Designing a nanobody against a Streptomyces YCII-related protein

A lone tryptophan sat in a helix at the binding site on this target, a YCII-related domain-containing protein from Streptomyces. The same helix carried valines and charged side chains, with a proline just beyond them and a leucine-bearing strand alongside. The binder was a 125-residue nanobody. All structures and binding effects described here came from computation, and none was measured.

Target sequence: MYLVHLRLLPHPEGEQLPASTAALLTQGRDADADRIEHVSLHADAQPCPVVGVYVQAANLERAEAAAERAWTRAVVAHPPLAQWKLLSAEVPLLRPDLDE

Starting nanobody: QVQLVESGGGSVQAGGSLRLSCAASGSTFSIEAMGWFRQAPGKEREGVAALMKSDGDTYYANSVKGRFTVSLDNAKNTVYLQMNSLKPEDTALYYCAALERRSGRLGAINFTIYWGQGTQVTVSA

Here is the predicted structure of the unmutated complex.
């Protein structure tokens, strides 16, 4: 299990990240290889909004890719999300080096 | 910078099939996903199906799963929507959409949505 932080630029008009964003990130998947288990929204995080994406994946690189793809799918499903530009999709504190 | 041209709409009786096509042209190398939205009179535009170019991953609205199939011809930058077992509730203006992903200043990722003009699908009882 990996935690990936999606760091977003604030909305240009100051709007808050919609609460529905978490559901959009977890729905509509056809691929089973990497699973999004949970999403946490940190709309008030400083200096920028953060979305925490918990991914069951084989490695860190796959987890980060799966989280970014989930954001892309969410934007496709709900185009107003494109107003929050994606700065990064990174595992912030976890090193999986003991895994192998 | 991206132009989307839809085709394949029309009228059909319930239970029938239609296939929509949407060809993207222009600066298409940054297109990451293509898909279909629809809007019925008096309703909000809703997502129907989408496909990511990088891995072929797909998304479907629950109302169309098992009946609609999205596919992509990468060489032609053309997305298709095969619509089977059509119902009167599927009557709507269907829009093609393309999602462009670009790295902006400071490394931020910008998404831009391009929309087609729409093609009418009418399903009679």
């Amino acid at each position: 299990m990996y935690l990936v932080h999606l760091r977003l630029l604030p909305h240009p008009e100051g709007e808050q990240l919609p609460a529905s964003t978490a559901a959009l990130l977890t729905q509509g998947r056809d691929a089973d290889a990497d699973r999004i288990e949970h999403v946490s929204l940190h709309a008030d995080a400083q200096p920028c909004p953060v979305v925490g994406v918990y991914v069951q994946a084989a490695n860190l690189e796959r987890a980060e890719a799966a989280a970014e793809r989930a954001w892309t799918r969410a934007v496709v499903a709900h185009p107003p999300l494109a107003q929050w530009k994606l700065l990064s999709a990174e595992v912030p504190l976890l090193r999986p080096d003991l895994d192998e | 910078q991206v132009q989307l041209v839809e085709s394949g709409g029309g009228s059909v009786q319930a239970g029938g099939s239609l296939r929509l096509s949407c060809a993207a042209s222009g600066s298409t190398f940054s297109i990451e996903a293509m898909g279909w939205f629809r809007q019925a009179p008096g309703k909000e535009r809703e997502g129907v199906a989408a496909l990511m170019k990088s891995d072929g991953d797909t998304y479907y609205a629950n109302s169309v799963k098992g009946r609609f199939t999205v596919s992509l011809d990468n060489a032609k930058n053309t997305v298709y929507l095969q619509m089977n077992s059509l119902k009167p509730e599927d009557t709507a203006l269907y829009y093609c959409a393309a999602l462009e992903r670009r790295s902006g200043r400071l490394g931020a990722i910008n998404f831009t949505i391009y929309w087609g003009q729409g093609t009418q699908v009418t399903v009679s009882a």

Residues are numbered sequentially along each chain, without an antibody numbering scheme. In the starting model, the nanobody's CDR2 loop lay against target Thr72, Arg73, Val76 and Ala77. CDR3 covered target Trp71 and Val75, formed a salt bridge with Glu68 and reached the strand at Leu86. Framework residues Phe37 and Trp115 rested on the target's Pro79.

Each candidate was made by swapping nanobody residues in the incumbent, the best design up to that point, and was then compared with it.

1. Ile113 in CDR3 was changed to Phe, and the candidate scored far above the starting design. Isoleucine had rested only on the target's Pro79, whereas the ring reached Val75 as well. A broad, flat, nonpolar side chain probably covered this hydrophobic patch more fully, outweighing the contact that the nanobody's Phe111 lost with target Trp71. This design became the incumbent.

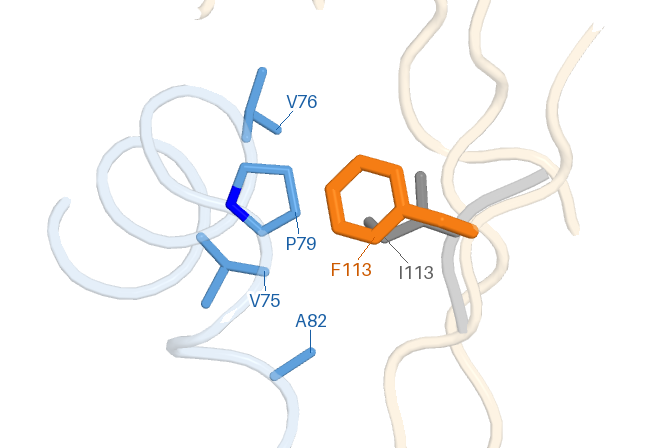
Ile113 to Phe, with the old side chain in gray, the new one in orange, and target Val75, Val76, Pro79 and Ala82 in blue. Only one of the repeated predictions is pictured each time, with dashes for its possible hydrogen bonds; the text goes by what most predictions agree on, which may be fewer bonds.

2. Swapping Phe113 to Met sent computed binding sharply down. Methionine kept the target's Pro79 but let go of Val75, and the return of the contact between nanobody Phe111 and target Trp71 did not compensate. Nonpolar character alone was apparently not enough here, so phenylalanine stayed.

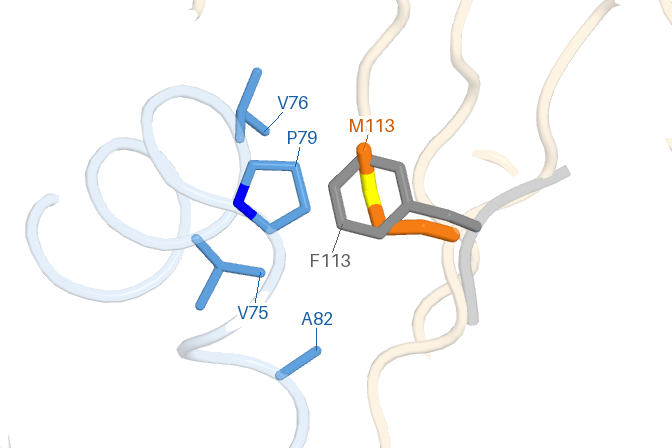
Phe113 to Met beside target Val75, Val76, Pro79 and Ala82.

3. Ile109 to Leu, also in CDR3, was predicted to be deleterious. Both isomers lay against the target's Leu86 and made a backbone-to-backbone hydrogen bond with it. The contacts did not explain the difference, and isoleucine was retained.

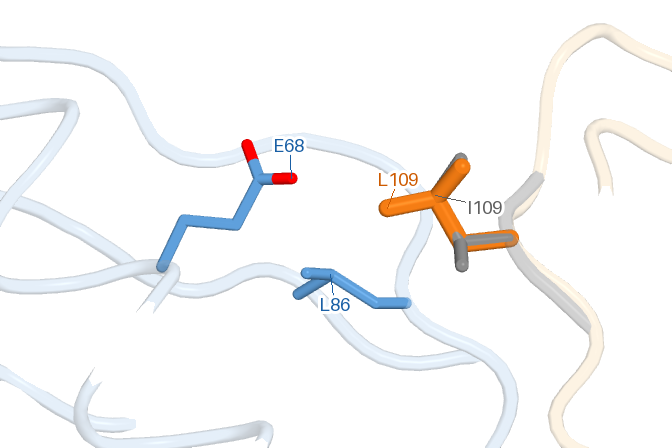
Ile109 to Leu near target Glu68 and Leu86.

4. With Ile109 changed to Asn, the modelled interface deteriorated. The backbone bond and packing with target Leu86 persisted, and the nanobody's Asp55 even gained a salt bridge to target Arg69. A polar amide may have been a poorer neighbor for a leucine, although polarity could not account for the previous result. The swap was dropped.

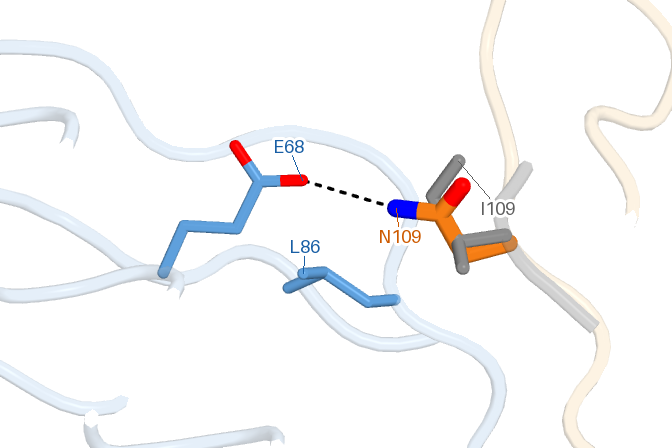
Ile109 to Asn near target Glu68 and Leu86.

5. Ile109 to Leu was combined with Phe113 to Ile, and the pair scored far below the incumbent. The nanobody could no longer be placed reliably on the target, so no new contacts could be read. The result agreed with earlier comparisons, in which each of these side chains had trailed the one it now replaced.

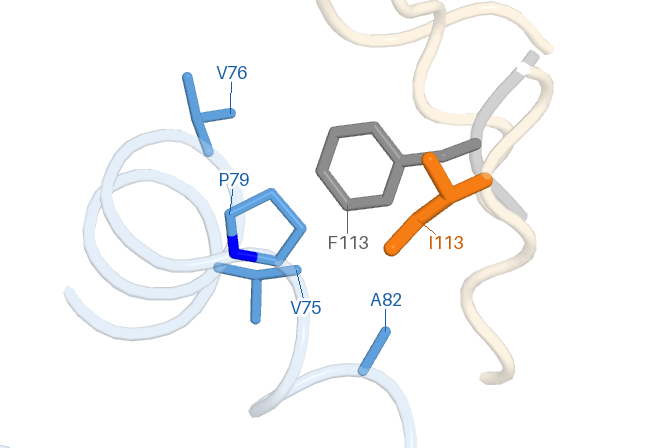
Phe113 to Ile with target Val75, Val76, Pro79 and Ala82.

6. Thr58 to Ser in CDR2, together with Leu106 to Thr in CDR3, was predicted to be neutral. Position 58 had no consistent contact with the target in either form, and threonine at 106 gave up only a glancing touch on target Leu87. Little seemed to depend on either side chain, and the incumbent stood.

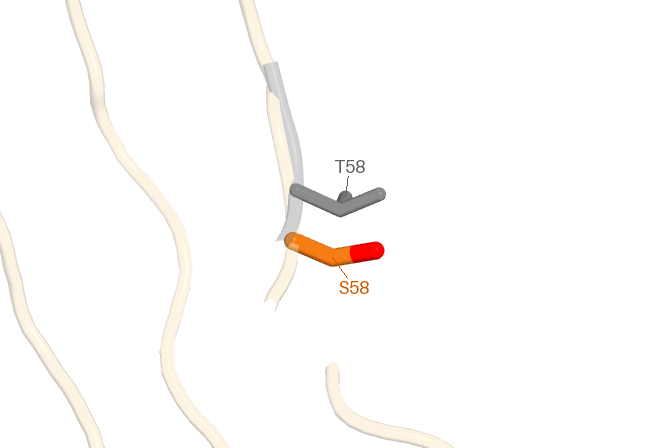
Thr58 to Ser, with no target residue near enough to be drawn.

7. Asp55 in CDR2 was swapped to Arg and Phe111 in CDR3 to Gln, and computed binding went up. Aspartate had only brushed the target's Arg69. The longer arginine formed a salt bridge with target Asp32 and lay against Arg69, despite their shared positive charge. At 111, phenylalanine had packed against target Thr72 and Val75, while glutamine kept Val75 and hydrogen-bonded to Trp71 and Thr72. Either set of new polar contacts could have helped, and the credit could not be divided. Both swaps were carried forward.

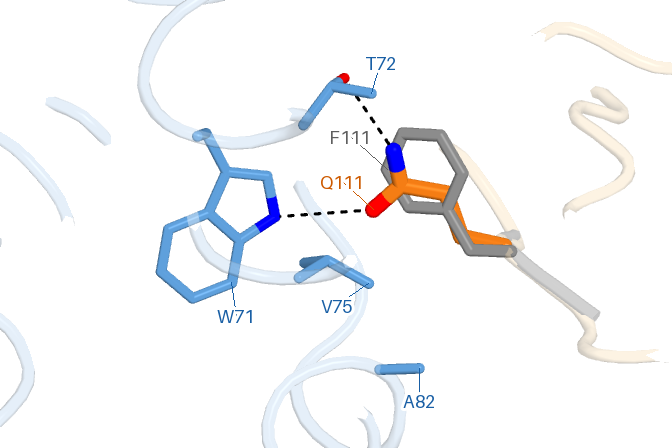
Phe111 to Gln among target Trp71, Thr72, Val75 and Ala82.

8. Asp57 to Tyr, in CDR2, scored below the new incumbent. Aspartate had hardly reached the target's Asp30 and Arg69, whereas tyrosine pressed against both and against Asp32, to which it also hydrogen-bonded. The richer contacts did not explain the decline, though burying charged groups under a ring can cost them favorable interactions with water. Asp57 remained.

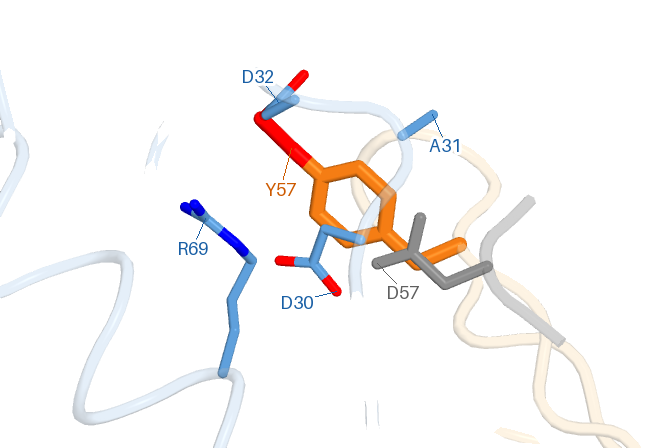
Asp57 to Tyr beside target Asp30, Ala31, Asp32 and Arg69.

9. The modelled interface deteriorated when Gly107 in CDR3 became Ser. Glycine had grazed the target's Leu87, and serine grazed both Leu86 and Leu87, too small a change to explain the outcome. Glycine allows backbone angles that other residues disfavor, which the loop may have needed. It was kept.

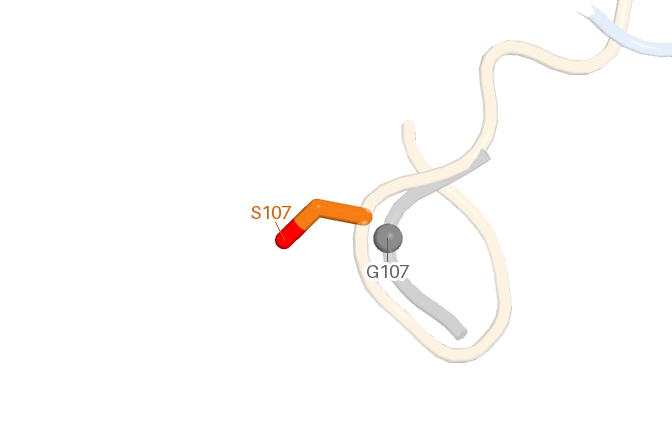
Gly107 to Ser, with no target residue within drawing range.

10. Arg55 to Tyr and Ile109 to Ser were together predicted to be deleterious. Tyrosine still leaned on the target's Arg69 but could not form the salt bridge with Asp32. Serine preserved the backbone bond to target Leu86 without packing against it. Elsewhere, nanobody Asp57 gained a salt bridge to target Arg69, and nanobody Arg101 a hydrogen bond to target Thr72. Either loss might have outweighed those gains, and neither swap was adopted.

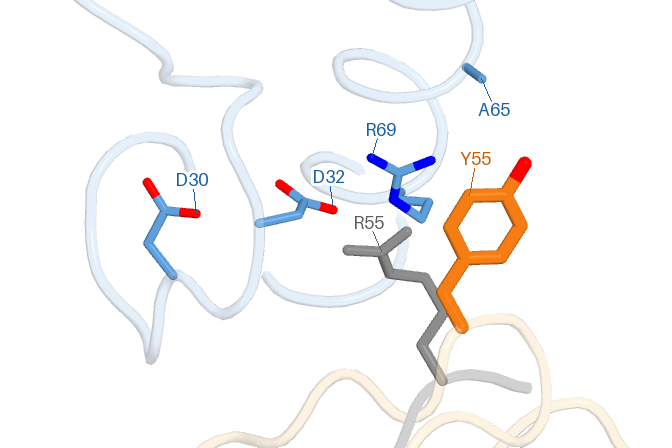
Arg55 to Tyr near target Asp30, Asp32, Ala65 and Arg69.

11. Changing Leu106 to Glu left computed binding about level. Leucine had skimmed the target's Leu9 and Leu87, and glutamate skimmed only Leu87. The nanobody's Met52 also slipped off target Thr72. Tolerance of a charge suggested that position 106 remained largely exposed to water. The incumbent was unchanged.

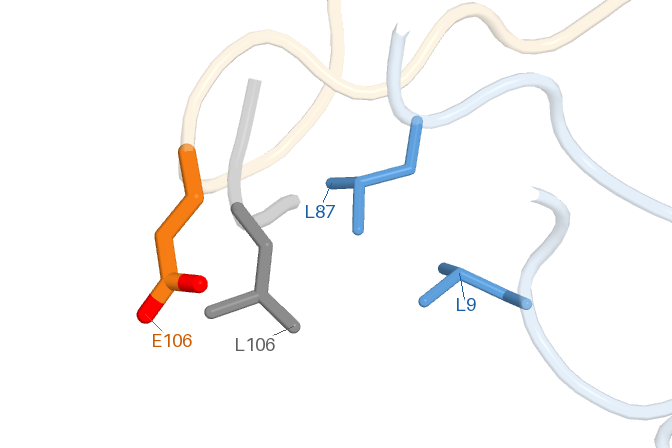
Leu106 to Glu near target Leu9 and Leu87.

12. Tyr59 to Gln, in CDR2, was predicted to be beneficial. Tyrosine had rested on the target's Ala77, whereas glutamine lay along Arg73 and hydrogen-bonded to its backbone. The slim, flexible amide probably reached a polar partner that the rigid ring had not. Nanobody Met52 again lost its contact with target Thr72. This candidate took over as the incumbent.

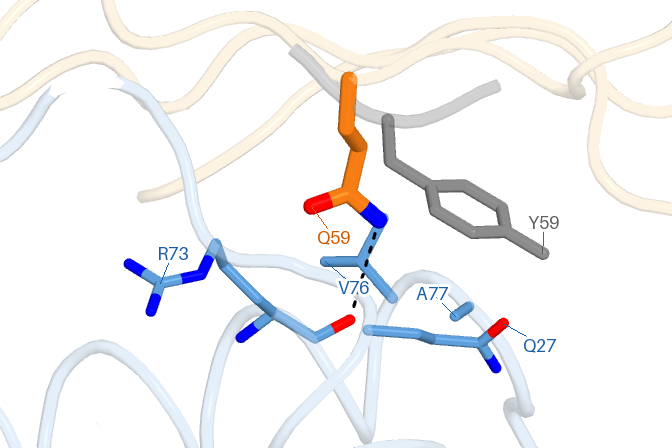
Tyr59 to Gln with target Gln27, Arg73, Val76 and Ala77.

13. When Leu99 in CDR3 was swapped to Phe, computed binding went down steeply. Leucine had sat against the target's Val75. The nanobody now adopted a different pose, with the ring on target Leu93, outside the original site. The space beside Val75 was probably too tight for phenylalanine, and leucine stayed.

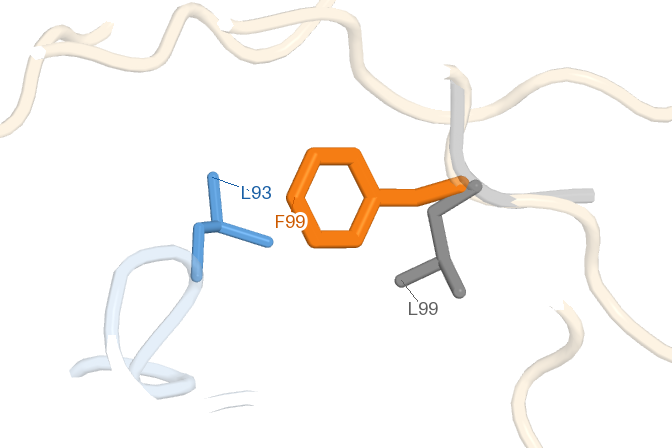
Leu99 to Phe near target Leu93, with the old binder laid onto the new pose.

14. Asn110 to Asp, in CDR3, scored about even with the incumbent. Both side chains lay against the target's Lys85, and aspartate added a salt bridge to it. Exposed ion pairs often gain little over the hydration they give up, which may have been the case here. Asn110 was retained.

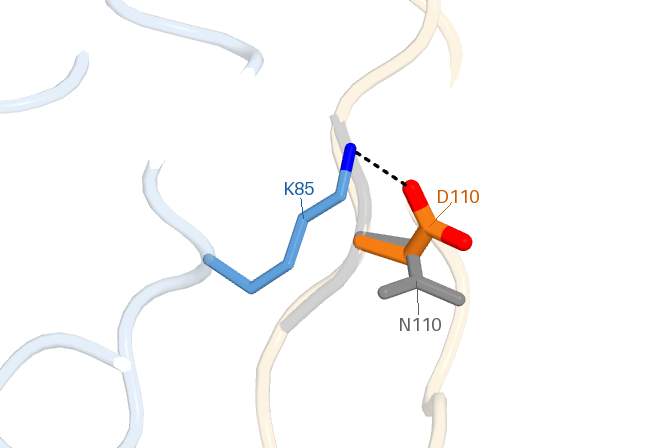
Asn110 to Asp beside target Lys85.

15. Ile109 to Trp was predicted to be neutral. In this incumbent, isoleucine's only steady contact was the backbone bond to target Leu86. Tryptophan kept it and spread over target Glu68, Trp71 and Leu86, while nanobody Leu106 and Ala108 gained contacts with target Leu87 and Lys85, respectively. However, the nanobody lost its Arg101 salt bridge to Glu68, its Asn110 contact with Lys85, and a contact that Phe113 had by then made with Ala82. Gains and losses seemed to cancel, and isoleucine stayed.

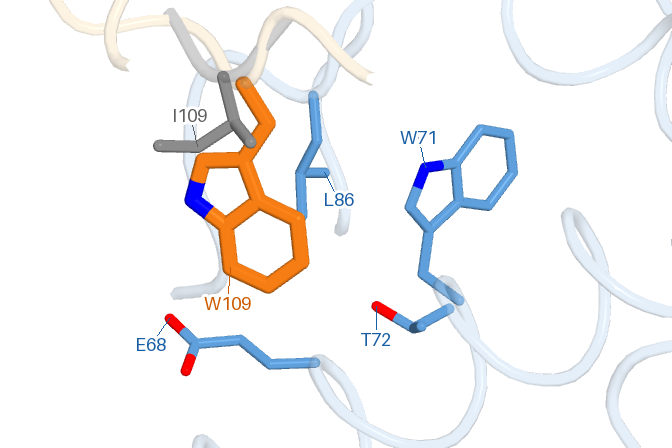
Ile109 to Trp among target Glu68, Trp71, Thr72 and Leu86.

16. With Phe113 swapped to Tyr, the modelled interface deteriorated badly. Phenylalanine had nestled among the target's Val75, Pro79 and Ala82. The pose shifted, and tyrosine instead hydrogen-bonded to the backbone of target Leu93. The nanobody also lost Arg55's packing on Arg69, Gln59's bond to Arg73 and Ala108's contact with Leu9. The nonpolar patch likely offered neither room nor a partner for the added hydroxyl, and the swap was discarded.

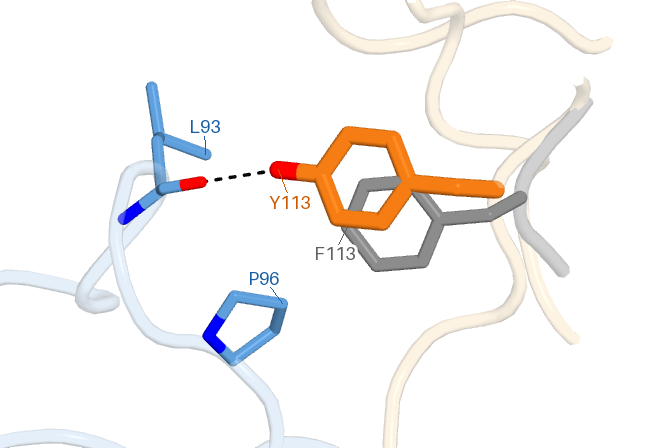
Phe113 to Tyr near target Leu93 and Pro96, with the old binder laid onto the new pose.

17. Leu106 to Phe moved computed binding neither clearly up nor down. Like leucine, the ring made only faint contact with the target's Leu87. Small polar, charged and aromatic side chains had now all been tolerated here, as expected at the rim of an interface. The incumbent held.

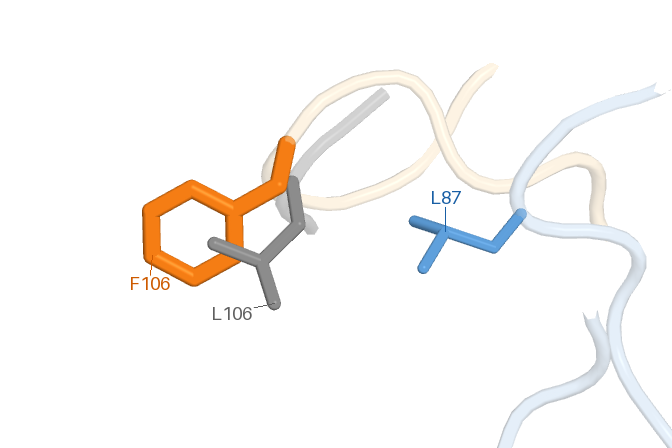
Leu106 to Phe near target Leu87.

18. Ala50 to Ile in CDR2, paired with Leu99 to Gly, scored far below the incumbent. Alanine had just reached the target's Val76 and leucine had covered Val75, but the new design had no dependable pose. Added bulk at 50, an empty space at 99, or both could have been responsible. Neither swap was kept.

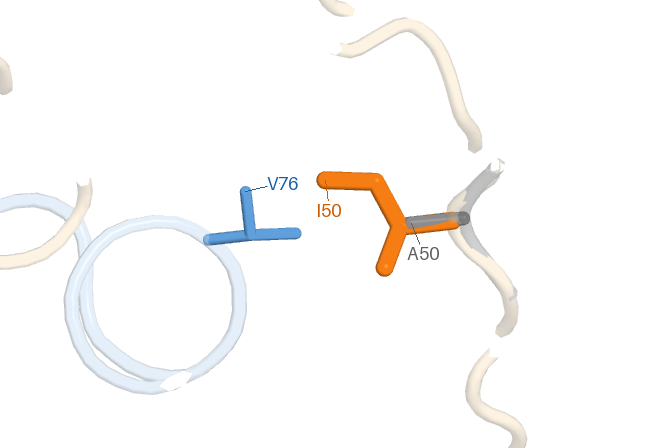
Ala50 to Ile beside target Val76, with the variant laid onto the earlier design's pose.

19. Glu32 to Ser in CDR1, with Ala50 to Leu, was predicted to be strongly deleterious. These nanobody positions had only lightly touched the target's Thr72 and Val76, respectively, yet the complex could no longer be modelled with confidence. Both candidates that enlarged Ala50 had lost their pose, suggesting limited room there, though each carried a second swap.

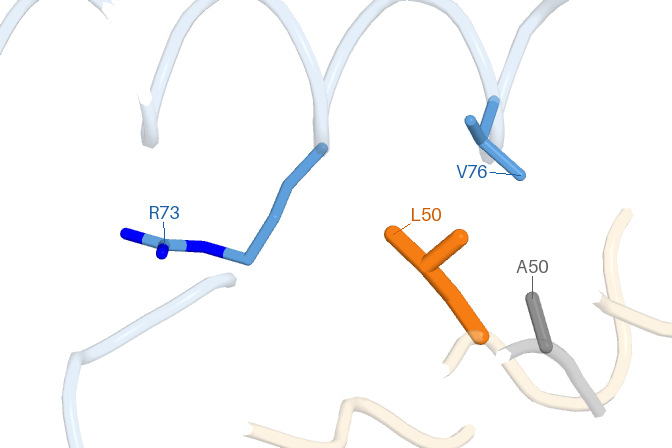
Ala50 to Leu beside target Arg73 and Val76.

The best design overall was candidate 12, which combined Ile113 to Phe, Asp55 to Arg, Phe111 to Gln and Tyr59 to Gln. It scored far above the start, and its interface was predicted with confidence.

Final nanobody: QVQLVESGGGSVQAGGSLRLSCAASGSTFSIEAMGWFRQAPGKEREGVAALMKSRGDTQYANSVKGRFTVSLDNAKNTVYLQMNSLKPEDTALYYCAALERRSGRLGAINQTFYWGQGTQVTVSA

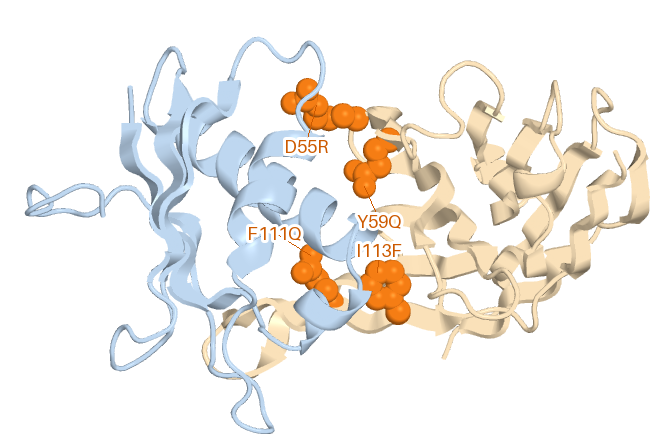
The final complex, with the target in pale blue, the nanobody in pale orange, and side chains that differ from the start as orange spheres.

The predictions favored a closely fitted hydrophobic center on the target's Val75, Pro79 and Ala82. The nanobody supplied it with phenylalanine at 113 and leucine at 99, supported by the untested framework residues Phe37 and Trp115. Shape appeared to matter as much as hydrophobicity, since Ile, Met and Tyr at 113 and Phe at 99 all scored far lower.

Around that center, the models favored long, flexible polar side chains. Gln59 reached the target's Arg73 backbone, and Arg55 and Gln111, introduced as a pair, engaged target Asp32 and Trp71 with Thr72, respectively. Nanobody Arg101, never varied, paired with target Glu68. Position 109 bonded to the backbone of target Leu86 and did best with isoleucine or tryptophan, while glycine was preferred to serine at 107.

On the nanobody, the predictions argued against tyrosine at 57, against leucine or asparagine at 109 and, more tentatively, against bulk at 50. Position 106 was permissive, and an extra salt bridge from 110 brought no computed gain. Above all, they favored keeping the fit over the target's valine and proline intact and matching the polar groups around it.